# Nanobody variants against a bacterial GatB/YqeY domain-containing protein

The target is a bacterial GatB/YqeY domain-containing protein: MARGSQIEADLKAALKRRDDLTVSCLRMARAALAGKAKDLRRPLEEQEEIQVLKGLAKQRKEAAEQFQAGGRPELAQRELSELAIIEGYLPAQMGQAELESVLDQVFAELRPQGPKDMGNVMKAVMARLAGAADGKLVNQLVRQRMQAS

Starting nanobody, numbered sequentially along the chain: EVQLVESGGGVVQPGGSLRLSCAASGFTFRTAIMYWYRQAAGIERELIASISGGDFTLPVDSVKGRFTISRDNSENTMYLQMNSLRAEDTGLYYCAKPRRPNSHHLWDSSDNDYWGQGTLVTVSS

Predicted complex (target, then binder):
């Protein structure tokens, strides 16, 4: 449970420096991870940690939108600050230009001929991305490129 | 040292478009919250859009649908695409980065320790 351990260490550091926002945010994250592990009756796998943290990130985004729509921009900004803390534990996301470049490289190398090559293309792309992009988005873009060839 | 350099301002007619850039250096850009502010003559700076380290954006209502904030983490650059420009959009546009993510008052300009020098946008007929 690598992310849970990093969160615990960062929580201790935030307590020592009296960083109230980070303490509150990391306590919420720790509780969410612990709750999921208790439901499963085992330690979380890496992808399960990521899904819990993505859920917390989604909640912050929704709250920020609601606060801004309700004329409460100061509360929206607090939600964005919490989002930034949580995003520090999620895999980095690649911009679309970088992703298109990776796809160009893989397609030039593998030269896929049709749908039965999809698995090999996805494997090569995901290996180069190292988790920096959403697998559903990557799949969509690969399908589009395979259709256009 | 943190540096933010805005560019892309200019004079444009109502209904026109401009794209502003904010080149950033001296910090880990990929995970930082970034803001666009603007300042019209005689008025305090106002927040116009925020973007997370990911792809989440939050424009204010007055520019929603007309302005799009984006970022390219490989170039350490944030953008503001401004469409359907109006006279009231005239002003000096700043990018900003809060000092740290644990600031309680990220929307308060006094809590944003890093600002660019601004780029001027003039919308006139």
């Amino acid at each position: 449970m690598a992310r849970g351990s990093q969160i615990e260490a960062d929580l201790k550091a935030a307590l020592k420096r009296r960083d109230d926002l980070t303490v509150s945010c990391l306590r919420m994250a720790r509780a969410a991870l612990a709750g999921k592990a208790k439901d499963l009756r085992r330690p979380l796998e890496e992808q399960e940690e990521i899904q819990v943290l993505k859920g917390l990130a989604k909640q912050r985004k929704e709250a920020a939108e609601q606060f801004q729509a309700g004329g409460r921009p100061e509360l929206a900004q607090r939600e964005l600050s919490e989002l930034a803390i949580i995003e520090g534990y999620l895999p980095a996301q690649m911009g679309q230009a970088e992703l298109e470049s990776v796809l160009d490289q893989v397609f030039a190398e593998l030269r896929p001929q049709g749908p039965k090559d999809m698995g090999n293309v996805m494997k090569a792309v995901m290996a180069r991305l190292a988790g920096a992009a959403d697998g559903k988005l990557v799949n969509q873009l690969v399908r589009q490129r395979m259709q256009a060839s | 040292e943190v540096q933010l350099v805005e560019s892309g301002g200019g004079v444009v007619q109502p209904g026109g478009s401009l794209r502003l850039s904010c080149a950033a250096s001296g910090f880990t850009f990929r995970t930082a919250i970034m803001y666009w502010y603007r300042q019209a003559a005689g008025i305090e700076r106002e927040l116009i859009a925020s973007i997370s380290g990911g792809d989440f954006t939050l424009p204010v209502d007055s520019v929603k649908g007309r302005f799009t904030i984006s970022r390219d983490n490989s170039e350490n650059t944030m953008y503001l695409q401004m469409n359907s420009l109006r006279a009231e959009d005239t002003g000096l546009y700043y990018c900003a980065k809060p000092r740290r993510p644990n600031s309680h008052h990220l929307w308060d300009s006094s809590d944003n320790d890093y600002w660019g020098q601004g780029t001027l946008v003039t919308v006139s007929s």

All structures and effects described here come from computational prediction, and none has been confirmed by experiment.

## CDR2 and the target's Glu87

The first mutant changes serine 52 to asparagine in the binder's CDR2 and is predicted to weaken binding. Ser52 hydrogen-bonds to the target's Glu87, and a longer amide may fit that spot less well, but the mutant cannot be placed reliably enough to tell. The starting design remains the parent, the best design so far and the base for the next mutant.

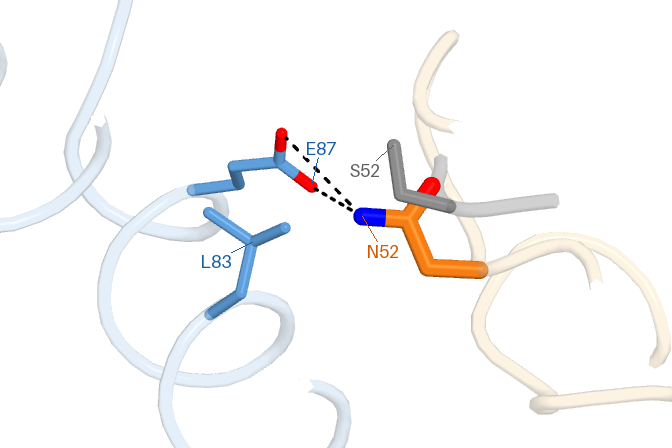
Serine 52 to asparagine, with the old side chain in gray, the new one in orange, and the target's Leu83 and Glu87 in blue. Each close-up shows one of several predicted models, with close polar atoms joined by dashes; the text follows the consensus of the predictions, so the two can differ.

Changing glycine 54 to histidine, also in CDR2, is predicted to strengthen binding greatly. Glycine only grazes the target's Glu87, whereas histidine makes a backbone hydrogen bond to it and lies against Glu87, Leu90 and Gln93. The ring probably covers surface that glycine leaves bare, outweighing a shift that takes the binder's Phe56 off the target's Ala64. This mutant becomes the parent.

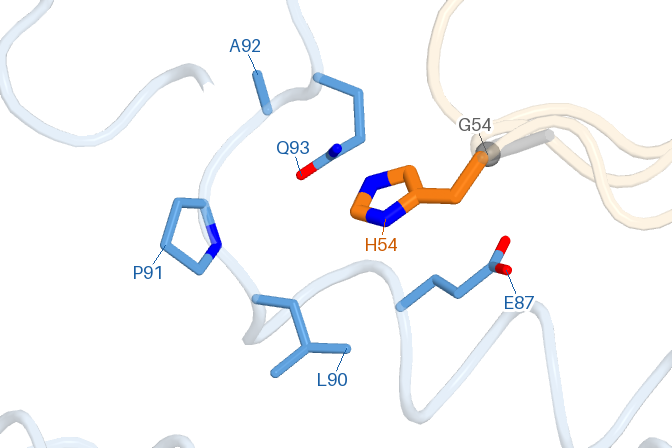
Glycine 54 to histidine, beside the target's Glu87, Leu90 and Gln93.

## The CDR2 and CDR3 contacts

Leucine 58 to asparagine in CDR2, together with asparagine 102 to isoleucine in CDR3, has a strongly negative predicted effect. In the parent, Leu58 rests against the target's Ala64, Glu65 and Gln68, while Asn102 hydrogen-bonds to the target's Asp19 and touches its Leu21. The mutant has no dependable pose, and either replacement could be responsible.

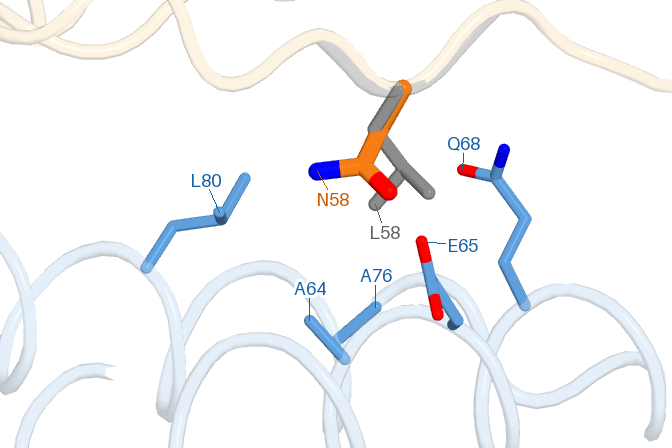
Leucine 58 to asparagine, overlaid on the parent's pose near the target's Ala64, Glu65, Gln68 and Leu80.

Leucine 106 to arginine in CDR3 leaves predicted binding about the same. Leucine just brushes the target's Gln77, and arginine finds no lasting partner, although the binder moves and its Tyr35 meets Gln77. Neither side chain seems to contribute much at 106, and the parent is kept.

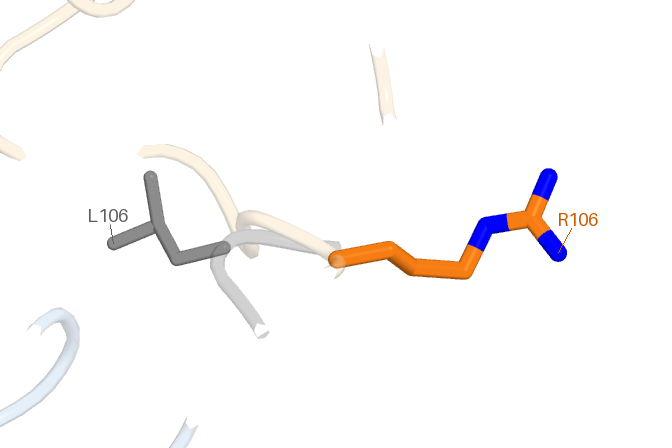
Leucine 106 to arginine, with the parent overlaid on the new pose and no target residue near enough to draw.

For histidine 54 to arginine in CDR2, the predicted effect is negative. Arginine still covers the target's Glu87, Leu90 and Gln93, but trades the backbone hydrogen bond with Glu87 for a bond to the backbone of Pro91. It also brings positive charge near the target's Lys54. These changes may cost more than the shifted binder gains from a hydrogen bond between its Tyr37 and the target's Gln77.

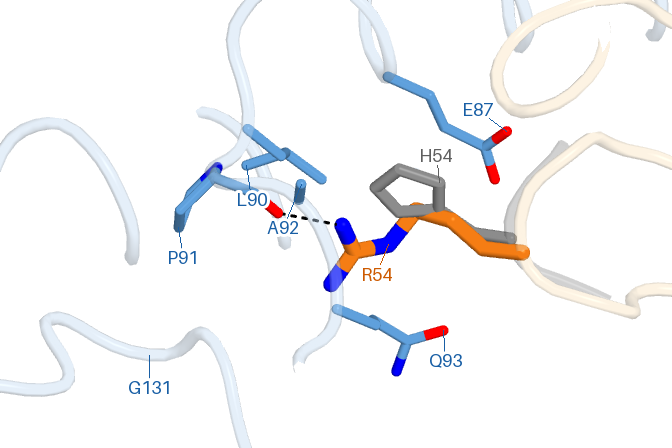
Histidine 54 to arginine, with the target's Glu87, Leu90, Pro91 and Gln93.

The mutant carrying asparagine 102 to glycine in CDR3 is predicted to bind more strongly. Glycine gives up the hydrogen bond to the target's Asp19 and only skims its Leu21 and Ser81, so the benefit is probably indirect. A smaller, more flexible residue may let the binder settle differently: its Ser50 now hydrogen-bonds to the target's Gln77 and its Phe56 regains Ala64, though its Arg100 nears the target's like-charged Arg17. Gly102 is carried forward.

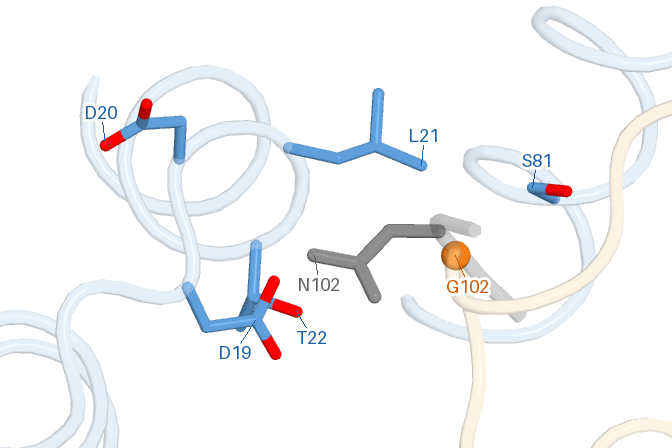
Asparagine 102 to glycine, near the target's Asp19, Leu21 and Ser81.

Leucine 58 to phenylalanine in CDR2 is predicted to weaken binding sharply. Leucine sits among the target's helical residues Ala64, Glu65, Gln68 and Leu80, while the mutant cannot be positioned with confidence. Since phenylalanine is also hydrophobic, the site seems to select for size and shape.

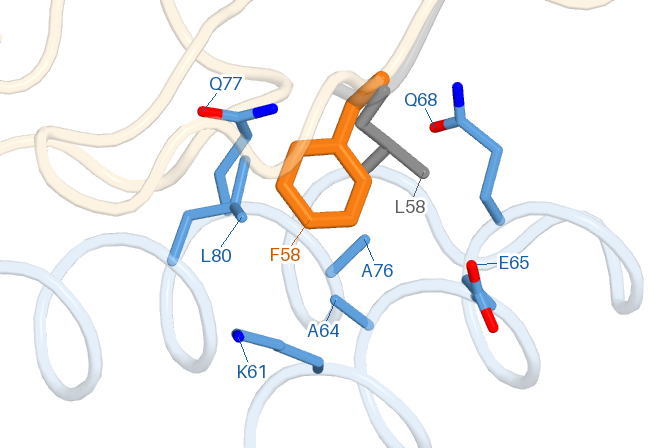
Leucine 58 to phenylalanine, overlaid on the parent's pose among the target's Ala64, Glu65, Gln68 and Leu80.

## CDR1 and its neighbouring loops

Isoleucine 33 to leucine in CDR1 comes with leucine 106 to tryptophan in CDR3, and the predicted effect is positive. Residue 33 keeps its contact with the target's Leu80 and loses Ala84. At 106, where the parent's leucine now meets the target's Pro73 and Gln77, tryptophan also reaches Glu74. Elsewhere, the binder's Arg100 comes to lie against the target's Arg17. The broad indole may help by covering more helix surface, but neither replacement is tested alone. Both enter the parent.

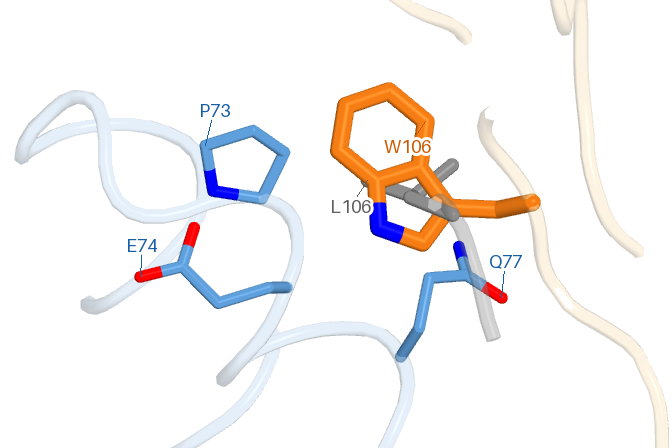
Leucine 106 to tryptophan, against the target's Pro73, Glu74 and Gln77.

Histidine 54 to aspartate in CDR2 has a large negative predicted effect. In this parent, histidine contacts the target's Glu87, Leu90 and Gln93, with hydrogen bonds to Glu87 and Gln93. Aspartate forms a salt bridge with the target's Lys61, but loses those bonds, leaves Leu90 and Gln93, and sets a negative charge against Glu87. Repulsion and reduced coverage are likely causes. The binder also shifts, breaking the backbone hydrogen bond from its Gly102 to the target's Ser81.

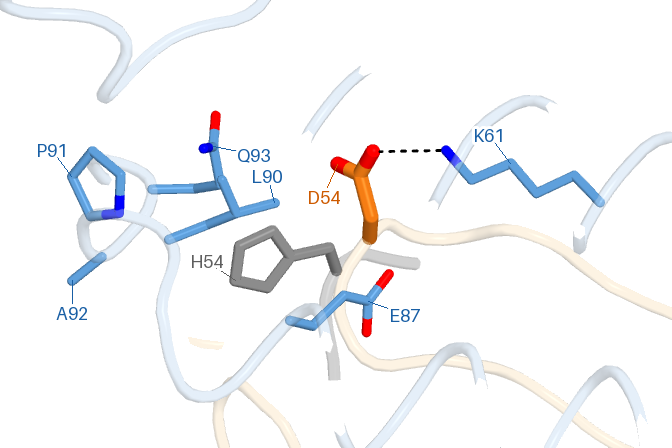
Histidine 54 to aspartate, with the target's Lys61, Glu87, Leu90 and Gln93.

Pairing histidine 54 to glycine with proline 98 to glutamate in CDR3 is predicted to weaken binding greatly. Glycine retains only the backbone hydrogen bond to the target's Glu87. Glutamate hydrogen-bonds to the target's Ser81, where proline had no stable contact, but the altered pose separates the binder's Tyr35 and Ser50 from their hydrogen-bond partner Gln77, and its Arg100 from Arg17. The earlier glycine and histidine comparison suggests that losing the ring matters, while the share of Glu98 is unknown.

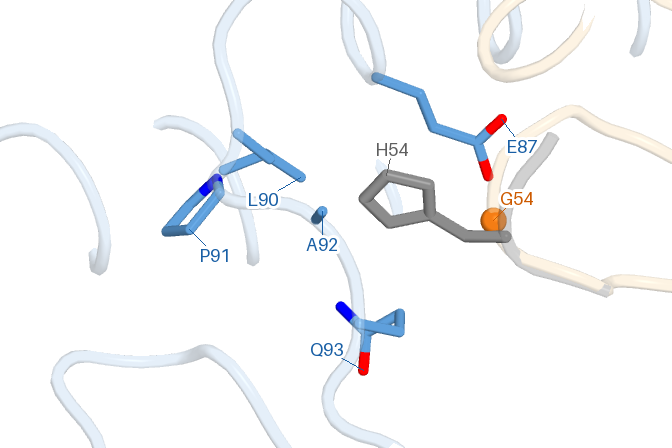
Histidine 54 to glycine, beside the target's Glu87, Leu90 and Gln93.

With leucine 33 to glycine in CDR1, predicted binding is much weaker. Leu33 leans on the target's Leu80, as isoleucine did before it, and the mutant yields no trustworthy pose. A hydrophobic side chain seems needed to cover Leu80, though glycine might also loosen the loop.

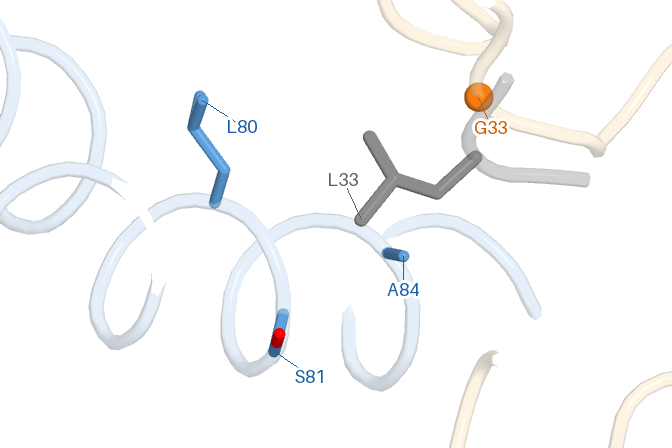
Leucine 33 to glycine, near the target's Leu80, Ser81 and Ala84.

Threonine 31 to arginine, also in CDR1, is predicted to weaken binding. Threonine lightly touches the target's Ala84 and Gly88, and arginine only Gly88, which explains little. The cost may be indirect, since the binder's Tyr35 and Gly102 lose their hydrogen bonds to the target's Gln77 and Ser81, respectively.

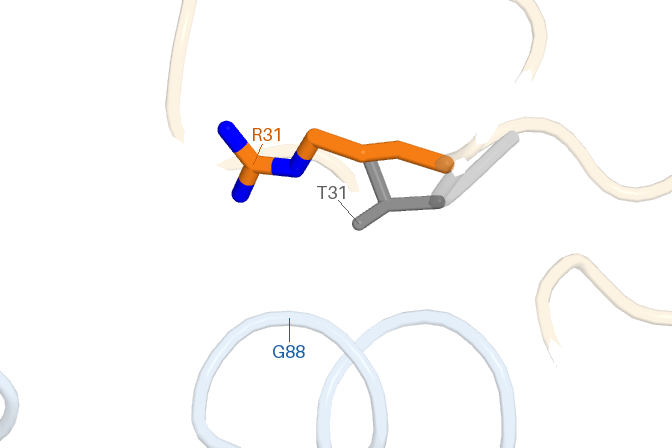
Threonine 31 to arginine, next to the target's Gly88.

## Along CDR2 and across to CDR3

The predicted effect of leucine 58 to lysine is strongly negative. Leucine's fit among the target's Ala64, Glu65, Gln68 and Leu80 gives way to an uncertain pose. Despite the nearby glutamate, a long, charged chain appears to be a poor substitute for compact nonpolar packing.

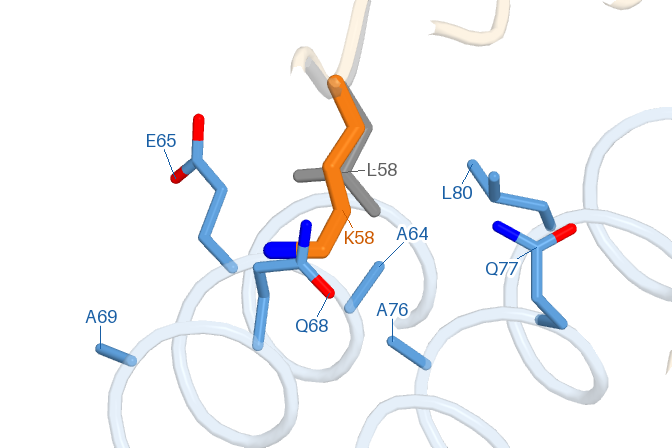
Leucine 58 to lysine, overlaid on the parent's pose with the target's Ala64, Glu65, Gln68 and Leu80.

Changing histidine 54 to asparagine is predicted to weaken binding. Asparagine keeps the backbone hydrogen bond to the target's Glu87 and adds one to the backbone of Pro91, but loses the Leu90 contact and the hydrogen bond to Gln93. As the pose adjusts, the binder's Tyr35 and Ser50 stop bonding to the target's Gln77, and Arg100 comes off Arg17. The smaller amide seems to replace the ring only in part.

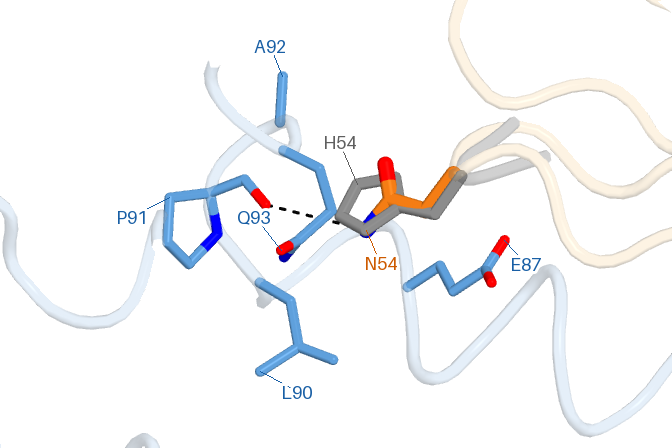
Histidine 54 to asparagine, with the target's Glu87, Leu90, Pro91 and Gln93.

Serine 50 to threonine in CDR2 has an essentially neutral predicted effect. Threonine preserves the hydrogen bond to the target's Gln77 and adds contact with Leu80, while the binder's Tyr35 loses its own bond to Gln77. Gain and loss may cancel, and the parent keeps serine.

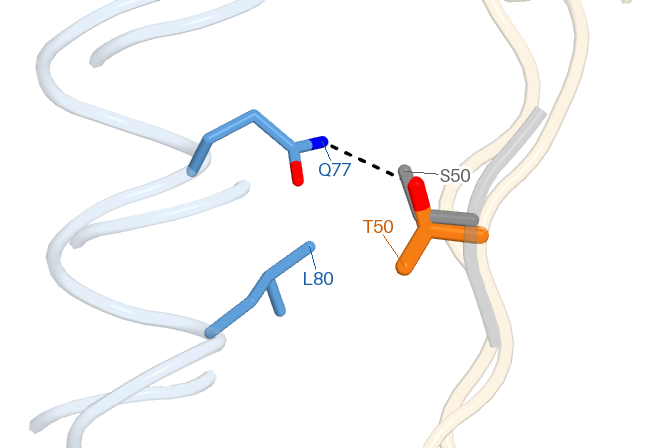
Serine 50 to threonine, beside the target's Gln77 and Leu80.

For serine 52 to valine, the prediction is weaker binding. Valine keeps serine's contact with the target's Leu83 and adds Ala84, but has no hydroxyl to offer Glu87. The binder shifts, losing the backbone hydrogen bonds from its Gly53 and His54 to Glu87, and the bond from its Ser50 to Gln77. Taken with the asparagine mutant, this suggests that a small hydroxyl side chain helps seat the loop.

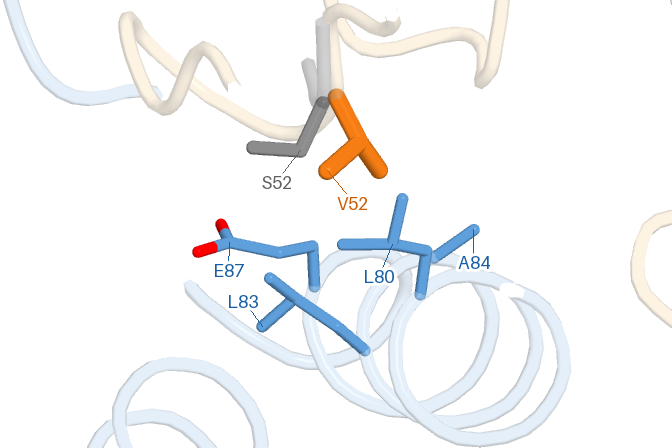
Serine 52 to valine, among the target's Leu80, Leu83, Ala84 and Glu87.

Histidine 54 to tyrosine, combined with arginine 100 to glycine in CDR3, has a negative predicted effect. Tyrosine covers the same target residues as histidine, but hydrogen-bonds to the backbone of Leu90 and Pro91 instead of to Glu87 and Gln93. Glycine removes Arg100's salt bridge with the target's Asp19, along with its contact with the like-charged Arg17. In the new pose, the binder's Tyr37 replaces Tyr35 and Ser50 in bonding to the target's Gln77, and its Pro101 leaves Ser81. The effects of the two replacements cannot be separated.

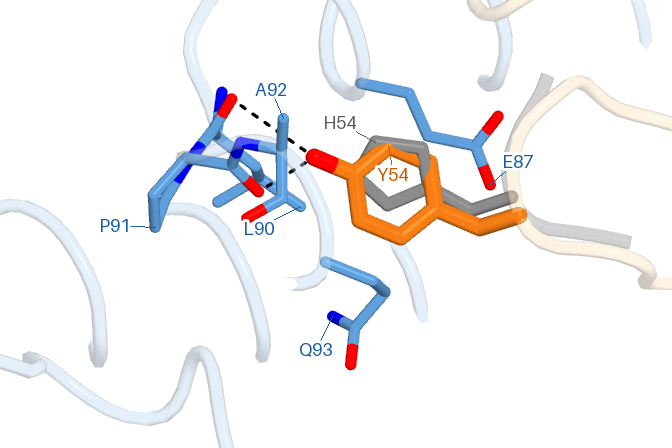
Histidine 54 to tyrosine, with the target's Glu87, Leu90, Pro91 and Gln93.

Leucine 58 to tyrosine is predicted to weaken binding greatly. No reliable placement emerges to compare with leucine's contacts on the target's Ala64, Glu65, Gln68 and Leu80. As with phenylalanine, a rigid aromatic ring is probably too bulky for the site.

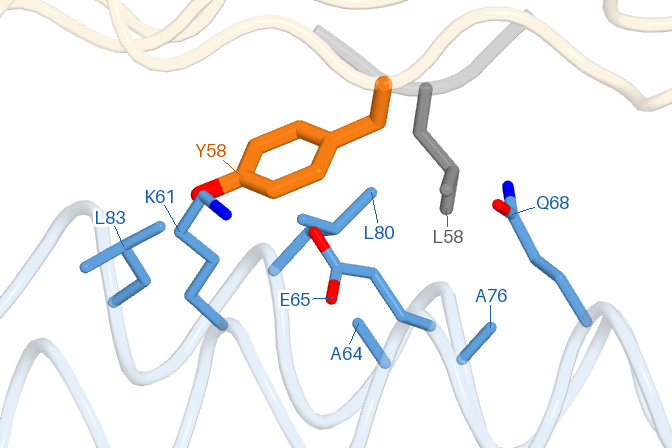
Leucine 58 to tyrosine, overlaid on the parent's pose near the target's Ala64, Glu65, Gln68 and Leu80.

## The whole interface

The best design carries isoleucine 33 to leucine, glycine 54 to histidine, asparagine 102 to glycine and leucine 106 to tryptophan, and is predicted to bind far more strongly than the start.

Its sequence is: EVQLVESGGGVVQPGGSLRLSCAASGFTFRTALMYWYRQAAGIERELIASISGHDFTLPVDSVKGRFTISRDNSENTMYLQMNSLRAEDTGLYYCAKPRRPGSHHWWDSSDNDYWGQGTLVTVSS

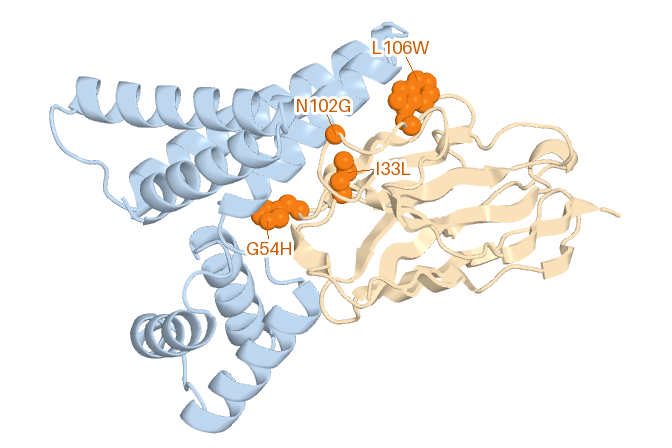
The final complex, with the target in pale blue, the binder in pale orange, and side chains that differ from the start as orange spheres.

The predictions favor a binder anchored through CDR2. They prefer leucine at 58, beside Phe56, on the helical surface around the target's Ala64 and Leu80. At the target's Glu87, they favor hydrogen bonds from a small serine at 52 and from the backbone of residues 53 and 54. Histidine is the best residue tried at 54, combining that bond with contact on the target's Leu90 and a hydrogen bond to Gln93.

Around this core, the predictions favor a branched hydrophobic residue at 33 over the target's Leu80, serine or threonine at 50 for its Gln77, and glycine at 102. Tryptophan at 106 is supported only in combination with Leu33. They disfavor aromatic residues or lysine at 58, glycine at 33, asparagine or valine at 52, and arginine at 31. At 54, aspartate and glycine carry the largest predicted cost, with arginine and asparagine also falling short of histidine.